# Design review: a minibinder against a Catenulispora SCP domain

The starting design was a 66-residue minibinder with two helices and two strands, modelled against an SCP domain-containing protein from Catenulispora.

Target sequence: MTPPSSPSVPTFNSAAAVASALTEISTVRSWQGAAPLNVDPALVQAASKHTSDMVRTRNFSHSGSDGSSPTSRAQSMGCWALTKELIARGKPGDDIVRALMQDPDARQALLGFWNHKIGISAQQDPKTGDVYWTIELAWT

Starting design: SRERRKRRILREFLEFMADFARMRRRSRSGEPGSTTSTVGGIDISIAAYKNTKGLFLIFLEKMKNA

In silico complex, binder last:
Amino acid sequence: MTPPSSPSVPTFNSAAAVASALTEISTVRSWQGAAPLNVDPALVQAASKHTSDMVRTRNFSHSGSDGSSPTSRAQSMGCWALTKELIARGKPGDDIVRALMQDPDARQALLGFWNHKIGISAQQDPKTGDVYWTIELAWT
Amino acid sequence: SRERRKRRILREFLEFMADFARMRRRSRSGEPGSTTSTVGGIDISIAAYKNTKGLFLIFLEKMKNA
């Protein structure tokens, strides 16, 4: 029998974590009277690209390793109206939406009635266990 | 109504510009419009858009089509 490979390291389900974050954001927006954000494939692609880059390089930054910016990444996927990029790094099970809501600018980005589109990606670094997140927000 | 749509688009744009100005106030050195902090052991960071000309063009297009 091989040794247990997983019980001491929490399993991270990216799809479930992203869905939970979207639900949490939508719930808080509804309390503020803001319409739900629409998940946008271009923003999901931009978020996924950047999250993958941060995991690969272990570099927690809005600058891509290829020199890209949040705006240029969104534009490369077809979104021209990016307003904010939010990034987070924590552990599996961390409530990164709650953490972001405690920062006034991040809270305003998530709750701002002018934003209509969102893309979220979360990926775990298999070596460190750290979970990297990218949230892209756009006007249109 | 066309007039209501135009007001909404204008309000949204003005809120973008106010938000951008607020983020610039927070930026001290290095990357304008971005901040980094740690909350409850979770690292977080925010970056605002830098392409205000592009967003202004989108605003004009939305107003034209309203």

The binder's second strand ran along a target strand, with D43, S45 and A47 pairing backbone to backbone with target R89, I87 and E85. Between them, binder I42, I44 and V46's starting counterpart, I46, faced the target surface around A99, L100 and A106. The first helix lay across target F113, W114 and K84, and both helices met target W139.

All structures and binding effects described here were computed, and none was measured.

## D19→T

The first-helix edit D19→T came out ahead of the starting design in the prediction. Aspartate had formed a salt bridge with target K84 and rested against W114. Threonine hydrogen-bonded to that lysine, kept W114 and also reached target Q108, suggesting that a small, partly nonpolar side chain suited the site better than a charge. Some backbone hydrogen bonds were lost elsewhere, but this mutant became the parent sequence, the base for further edits.

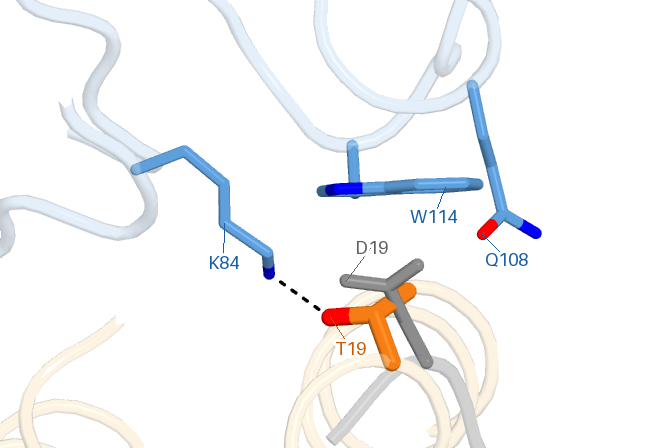
D19→T beside target K84, Q108 and W114, with the old side chain gray, the new one orange and target residues blue. The close-ups each come from a single predicted structure, whose polar contacts are dashed; the description keeps to bonds found in a majority of the models.

## D43→V

D43→V, in the second strand, left predicted affinity about level with the parent sequence. Valine gave up the salt bridge to target R89 but preserved the backbone pairing with it and the contact with target F60. The charge therefore seemed dispensable. The edit was not kept.

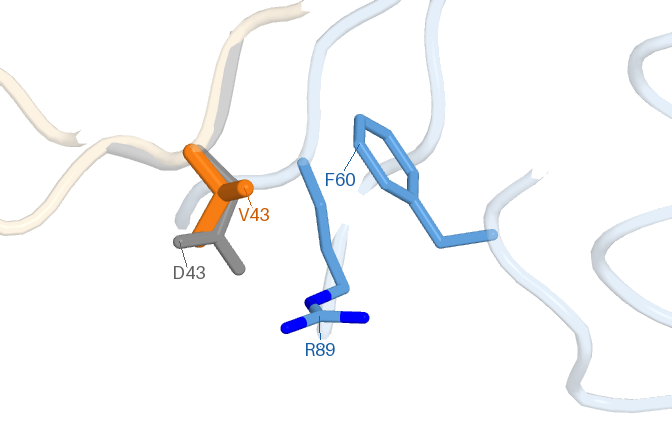
D43→V with target F60 and R89.

## R22→Q

With R22→Q in the first helix, the mutant underperformed in silico. Glutamine retained arginine's hydrogen bond to target Q108 but could not replace its salt bridge to D105. Binder R26 also lost its salt bridge to target D103 and its packing against D105. Positive charge probably helped beside this acidic patch, and R22 stayed.

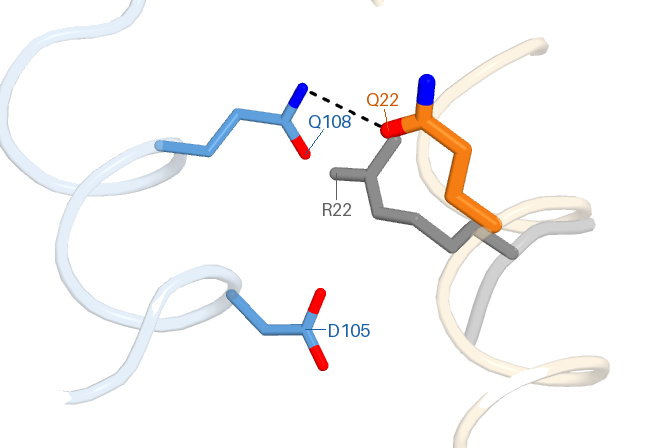
R22→Q near target D105 and Q108.

## F13→N, D43→P, A47→M and F59→H

Together, F13→N, D43→P, A47→M and F59→H came out far behind in the prediction and were dropped. The mutant could not be placed reliably on the target, so its contacts were unknown. In the parent sequence, the two helical phenylalanines had touched target W139, while D43 and A47 paired with the target strand. Proline lacks a backbone amide hydrogen and may have disrupted that pairing, but no edit could be singled out.

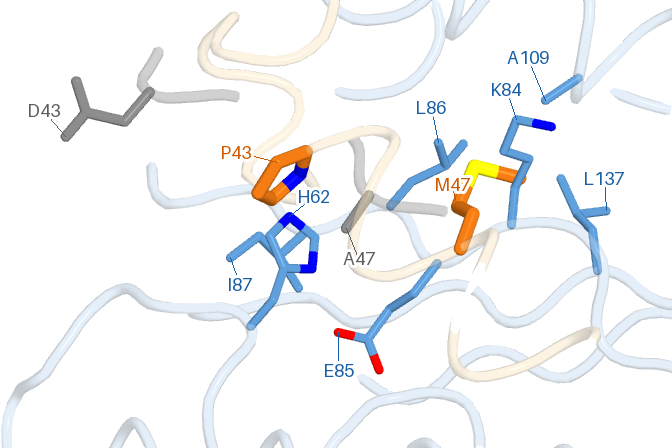
A47→M and D43→P laid onto the pose of the parent sequence, near target H62, E85, L86 and I87.

## F59→V

Predicted affinity was much lower with F59→V in the second helix. Valine still touched target W139, as phenylalanine had, but neighbouring binder I58 lost its contact with that ring. The short, branched side chain may have underfilled the site, and valine is also a poor helix former. F59 was retained.

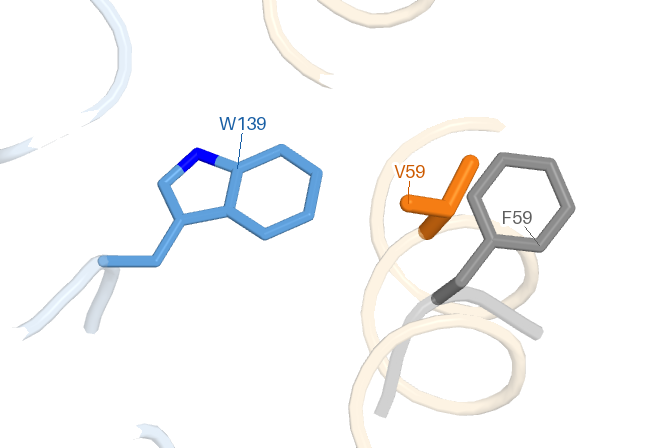
F59→V against target W139.

## Y49→S

The loop edit Y49→S outperformed the parent sequence in silico. Tyrosine had simply leaned on target T71. Serine hydrogen-bonded to T71 and to the backbone of target L82, settled against T83 and restored the backbone pairing with it seen in the starting design. Binder I46 also regained its backbone hydrogen bond to target H62. A small polar residue apparently let the loop sit closer, and the edit was carried forward.

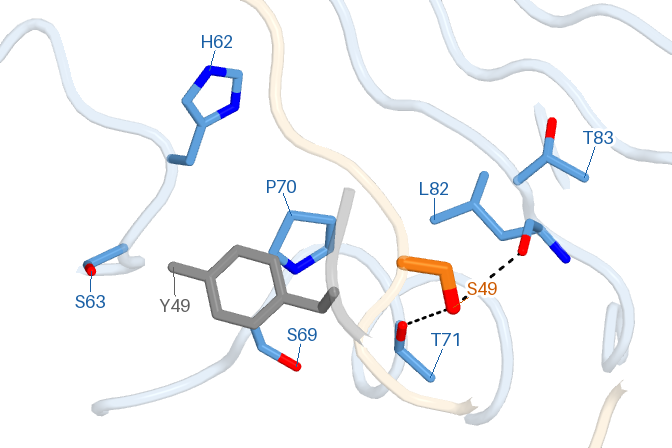
Y49→S among target H62, P70, T71, L82 and T83.

## F59→L

F59→L made no appreciable difference to the prediction and was not adopted. Leucine took over phenylalanine's contact with target W139. Set beside the valine result, this suggested that the second helix needed a sufficiently long hydrophobic side chain here, though not necessarily an aromatic one.

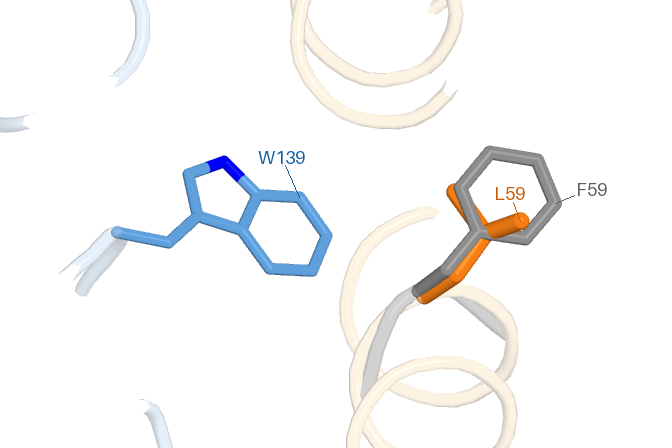
F59→L against target W139.

## R4→E, F16→M, S34→V and I46→V

The combination of R4→E, F16→M, S34→V and I46→V was expected to help, and all four edits entered the parent sequence. In the first helix, position 4 made no lasting contact, and methionine matched phenylalanine's contacts with target T83, W114 and W139. In the strands, position 34 still only grazed target H62, while V46 kept target L86, D105 and A106 but lost K84 and the backbone bond to H62. Binder T35 gained a hydrogen bond to target D105, which may have contributed, though the benefit could not be assigned to one edit.

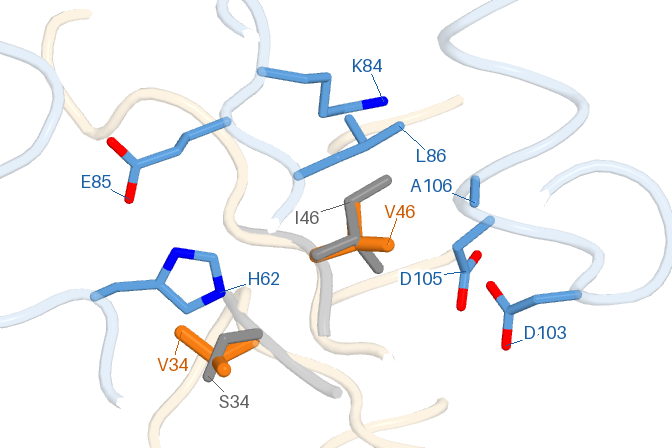
I46→V and S34→V with target H62, K84, L86, D105 and A106.

## R11→Y, M16→V, M23→R and F59→L

A mutant carrying R11→Y, M16→V, M23→R and F59→L had lower predicted affinity and was set aside. Y11 still met target F113, and L59 still met W139. However, V16 no longer reached target W139, and R23 gave up methionine's contacts with target K84 and D105. Binder T19 and F20 also lost their interactions with K84. Since F59→L had been neutral alone, the first-helix edits were the likelier cause.

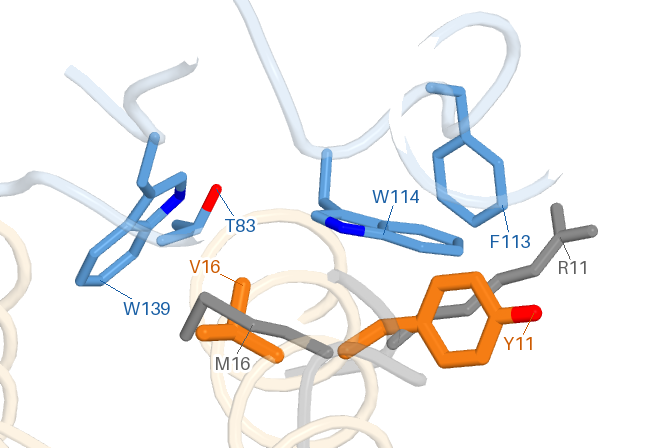
M16→V and R11→Y with target T83, F113, W114 and W139.

## E12→L

In silico, the first-helix edit E12→L performed about as well as the parent sequence. Glutamate had hydrogen-bonded to target H116 and W139 and lain against F113 and W114, whereas leucine touched only F113. The contacts did not explain why so much could be lost at no evident cost. E12 remained.

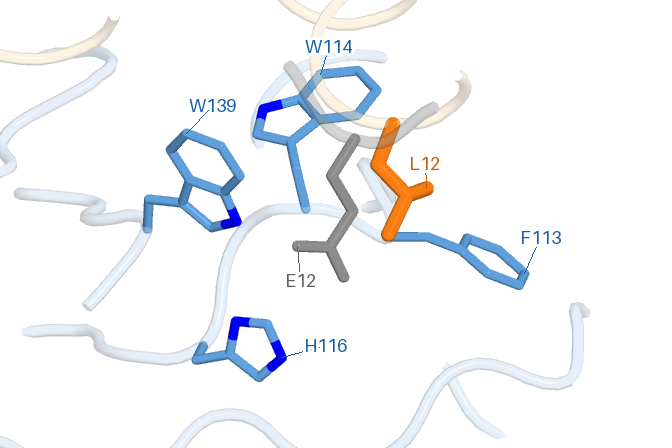
E12→L beside target F113, W114, H116 and W139.

## V39→L

V39→L, in the first strand, was expected neither to help nor to hurt. The longer side chain stayed on target Q102 and exchanged A99 for D103, which suggested some latitude along this target surface. The parent sequence kept valine.

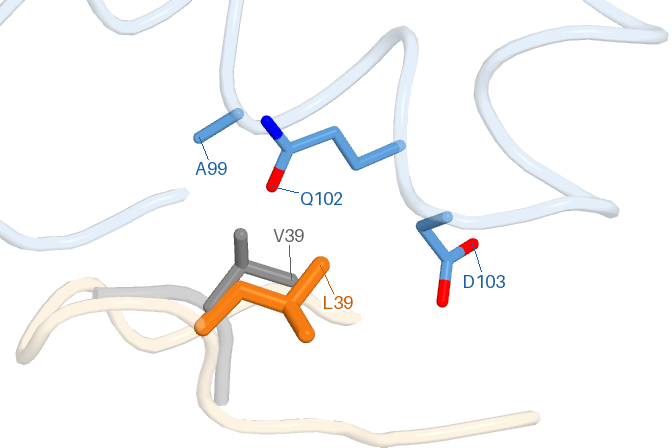
V39→L with target A99, Q102 and D103.

## S45→D, N51→H, I58→Q and F59→Y

The mutant with S45→D, N51→H, I58→Q and F59→Y underperformed by a wide margin in silico and was discarded. D45 kept the strand pairing with target I87 but lost F60, while H51 in the loop added a hydrogen bond to target Q75. In the second helix, Q58 lost target A81, although both it and Y59 still touched W139. Added polarity at these largely hydrophobic sites was a plausible cause, but the edits were not tested separately.

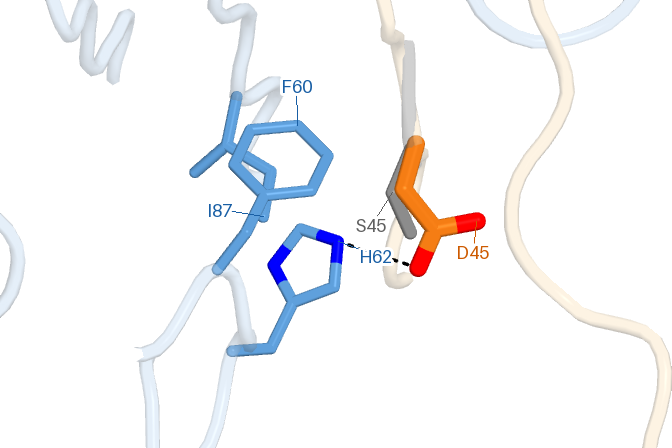
S45→D with target F60, H62 and I87.

## V34→S, T35→S, I42→V and D43→T

The strand edits V34→S, T35→S, I42→V and D43→T came out behind in the prediction and were not kept. Position 34 remained at the fringe of target H62. S35 held the hydrogen bond to target D105 but lost threonine's packing there, and V42 kept target D94, I96 and A99. T43 lost the salt bridge to target R89, a loss tolerated in D43→V. Trimming nonpolar bulk from the strands may therefore have mattered more than removing the charge.

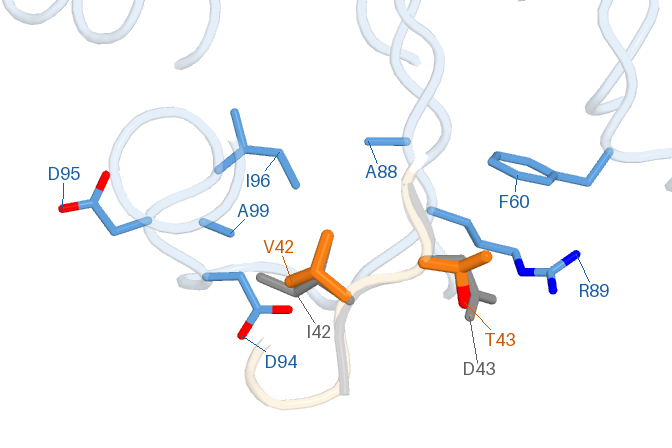
I42→V and D43→T near target F60, R89, D94, I96 and A99.

## T19→Y, V46→W, S49→L and K50→Y

Taken together, T19→Y, V46→W, S49→L and K50→Y were expected to hurt. Y19 made broader contact from the first helix, reaching target A109, and W46 hydrogen-bonded to target D103 but left L86 and A106. In the loop, L49 lost serine's hydrogen bonds to target T71, L82 and T83, and Y50 made no lasting contact. The new interactions apparently did not make up for the close fit of the smaller residues, and the parent sequence was unchanged.

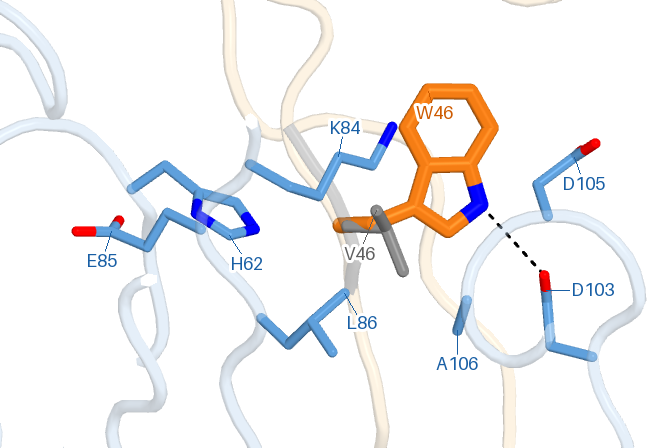
V46→W among target H62, K84, L86, D103, D105 and A106.

## E12→W, M16→V, M23→R and F59→M

Predicted affinity fell sharply with E12→W, M16→V, M23→R and F59→M, and none was retained. W12 lost glutamate's hydrogen bonds, and neither it nor V16 touched target W139, although M59 did. R23 again failed to engage target K84 and D105. The recurrence of M16→V with M23→R cast suspicion on that pair, without separating them or explaining the larger drop.

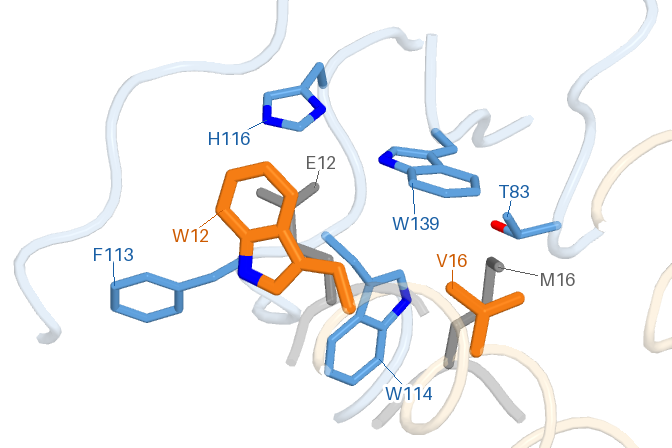
E12→W and M16→V with target T83, F113, W114, H116 and W139.

## A47→E

A47→E, in the second strand, came out roughly even with the parent sequence in the prediction. Glutamate preserved the backbone pairing with target E85 and the contact with H62, and also reached target P70. The position seemed to work mainly through its backbone. Alanine stayed.

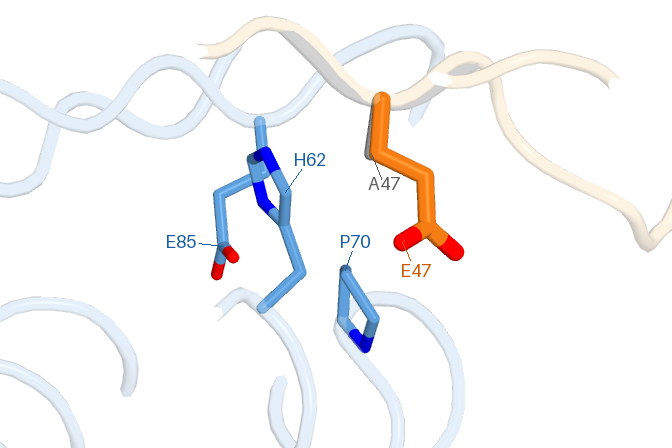
A47→E beside target H62, P70 and E85.

## E12→D, M16→I, M23→E and S37→V

Combining E12→D, M16→I, M23→E and S37→V gave a mutant that underperformed in silico and was not adopted. D12 kept the hydrogen bond to target W139 but lost the one to H116, while I16 preserved methionine's contacts. E23 only brushed target K84 and D105, and V37 in the first strand could not make serine's hydrogen bond to target D103. Binder T19 and T35 lost hydrogen bonds too, so a looser fit around target K84, D103 and D105 was a possible explanation.

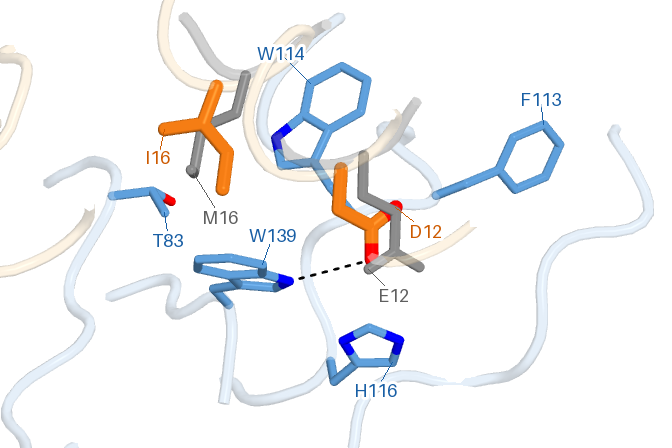
E12→D and M16→I with target T83, F113, W114, H116 and W139.

## The final design: R4→E, F16→M, D19→T, S34→V, I46→V and Y49→S

The best design overall carried these six edits. It came out far ahead of the starting design in the prediction, and its interface was modelled with confidence.

Final design: SREERKRRILREFLEMMATFARMRRRSRSGEPGVTTSTVGGIDISVAASKNTKGLFLIFLEKMKNA

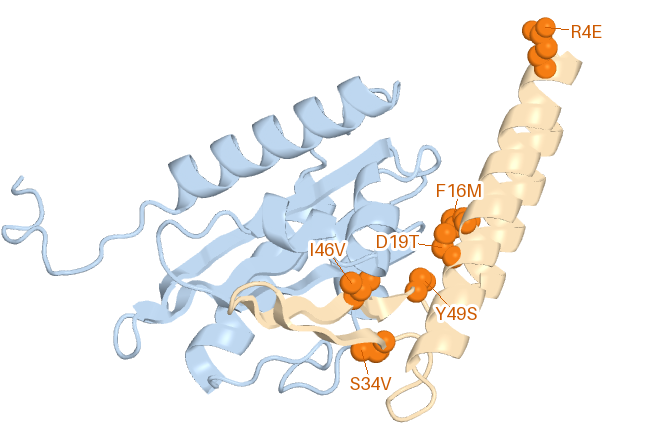
The whole final complex, with the target pale blue, the binder pale orange and side chains that differ from the start as orange spheres.

## What the predictions favored

The predictions favored a binder strand paired with target E85, I87 and R89, with aliphatic side chains at binder positions 42, 44 and 46. The following loop did best with a small hydrogen-bonding residue at 49, facing target T71, L82 and T83. Binder positions 43 and 47 tolerated single edits that preserved the backbone pairing, and 12 and 39 each accepted leucine.

Around target W139, the preference was for a sizeable hydrophobic residue at binder position 59, either phenylalanine or leucine, accompanied by M16 and I58. Near target K84, threonine was favored over aspartate at binder position 19, with M23 alongside. The target's acidic D103 and D105 appeared best served by arginine at binder position 22 and, less certainly, hydroxyl groups at 35 and 37.

The clearest edit to avoid was F59→V. Evidence from combined edits alone also argued against proline in the pairing strand, charge at binder positions 23 and 45, valine at 16, more polar residues at 58 and 59, and added bulk at 46 and 49.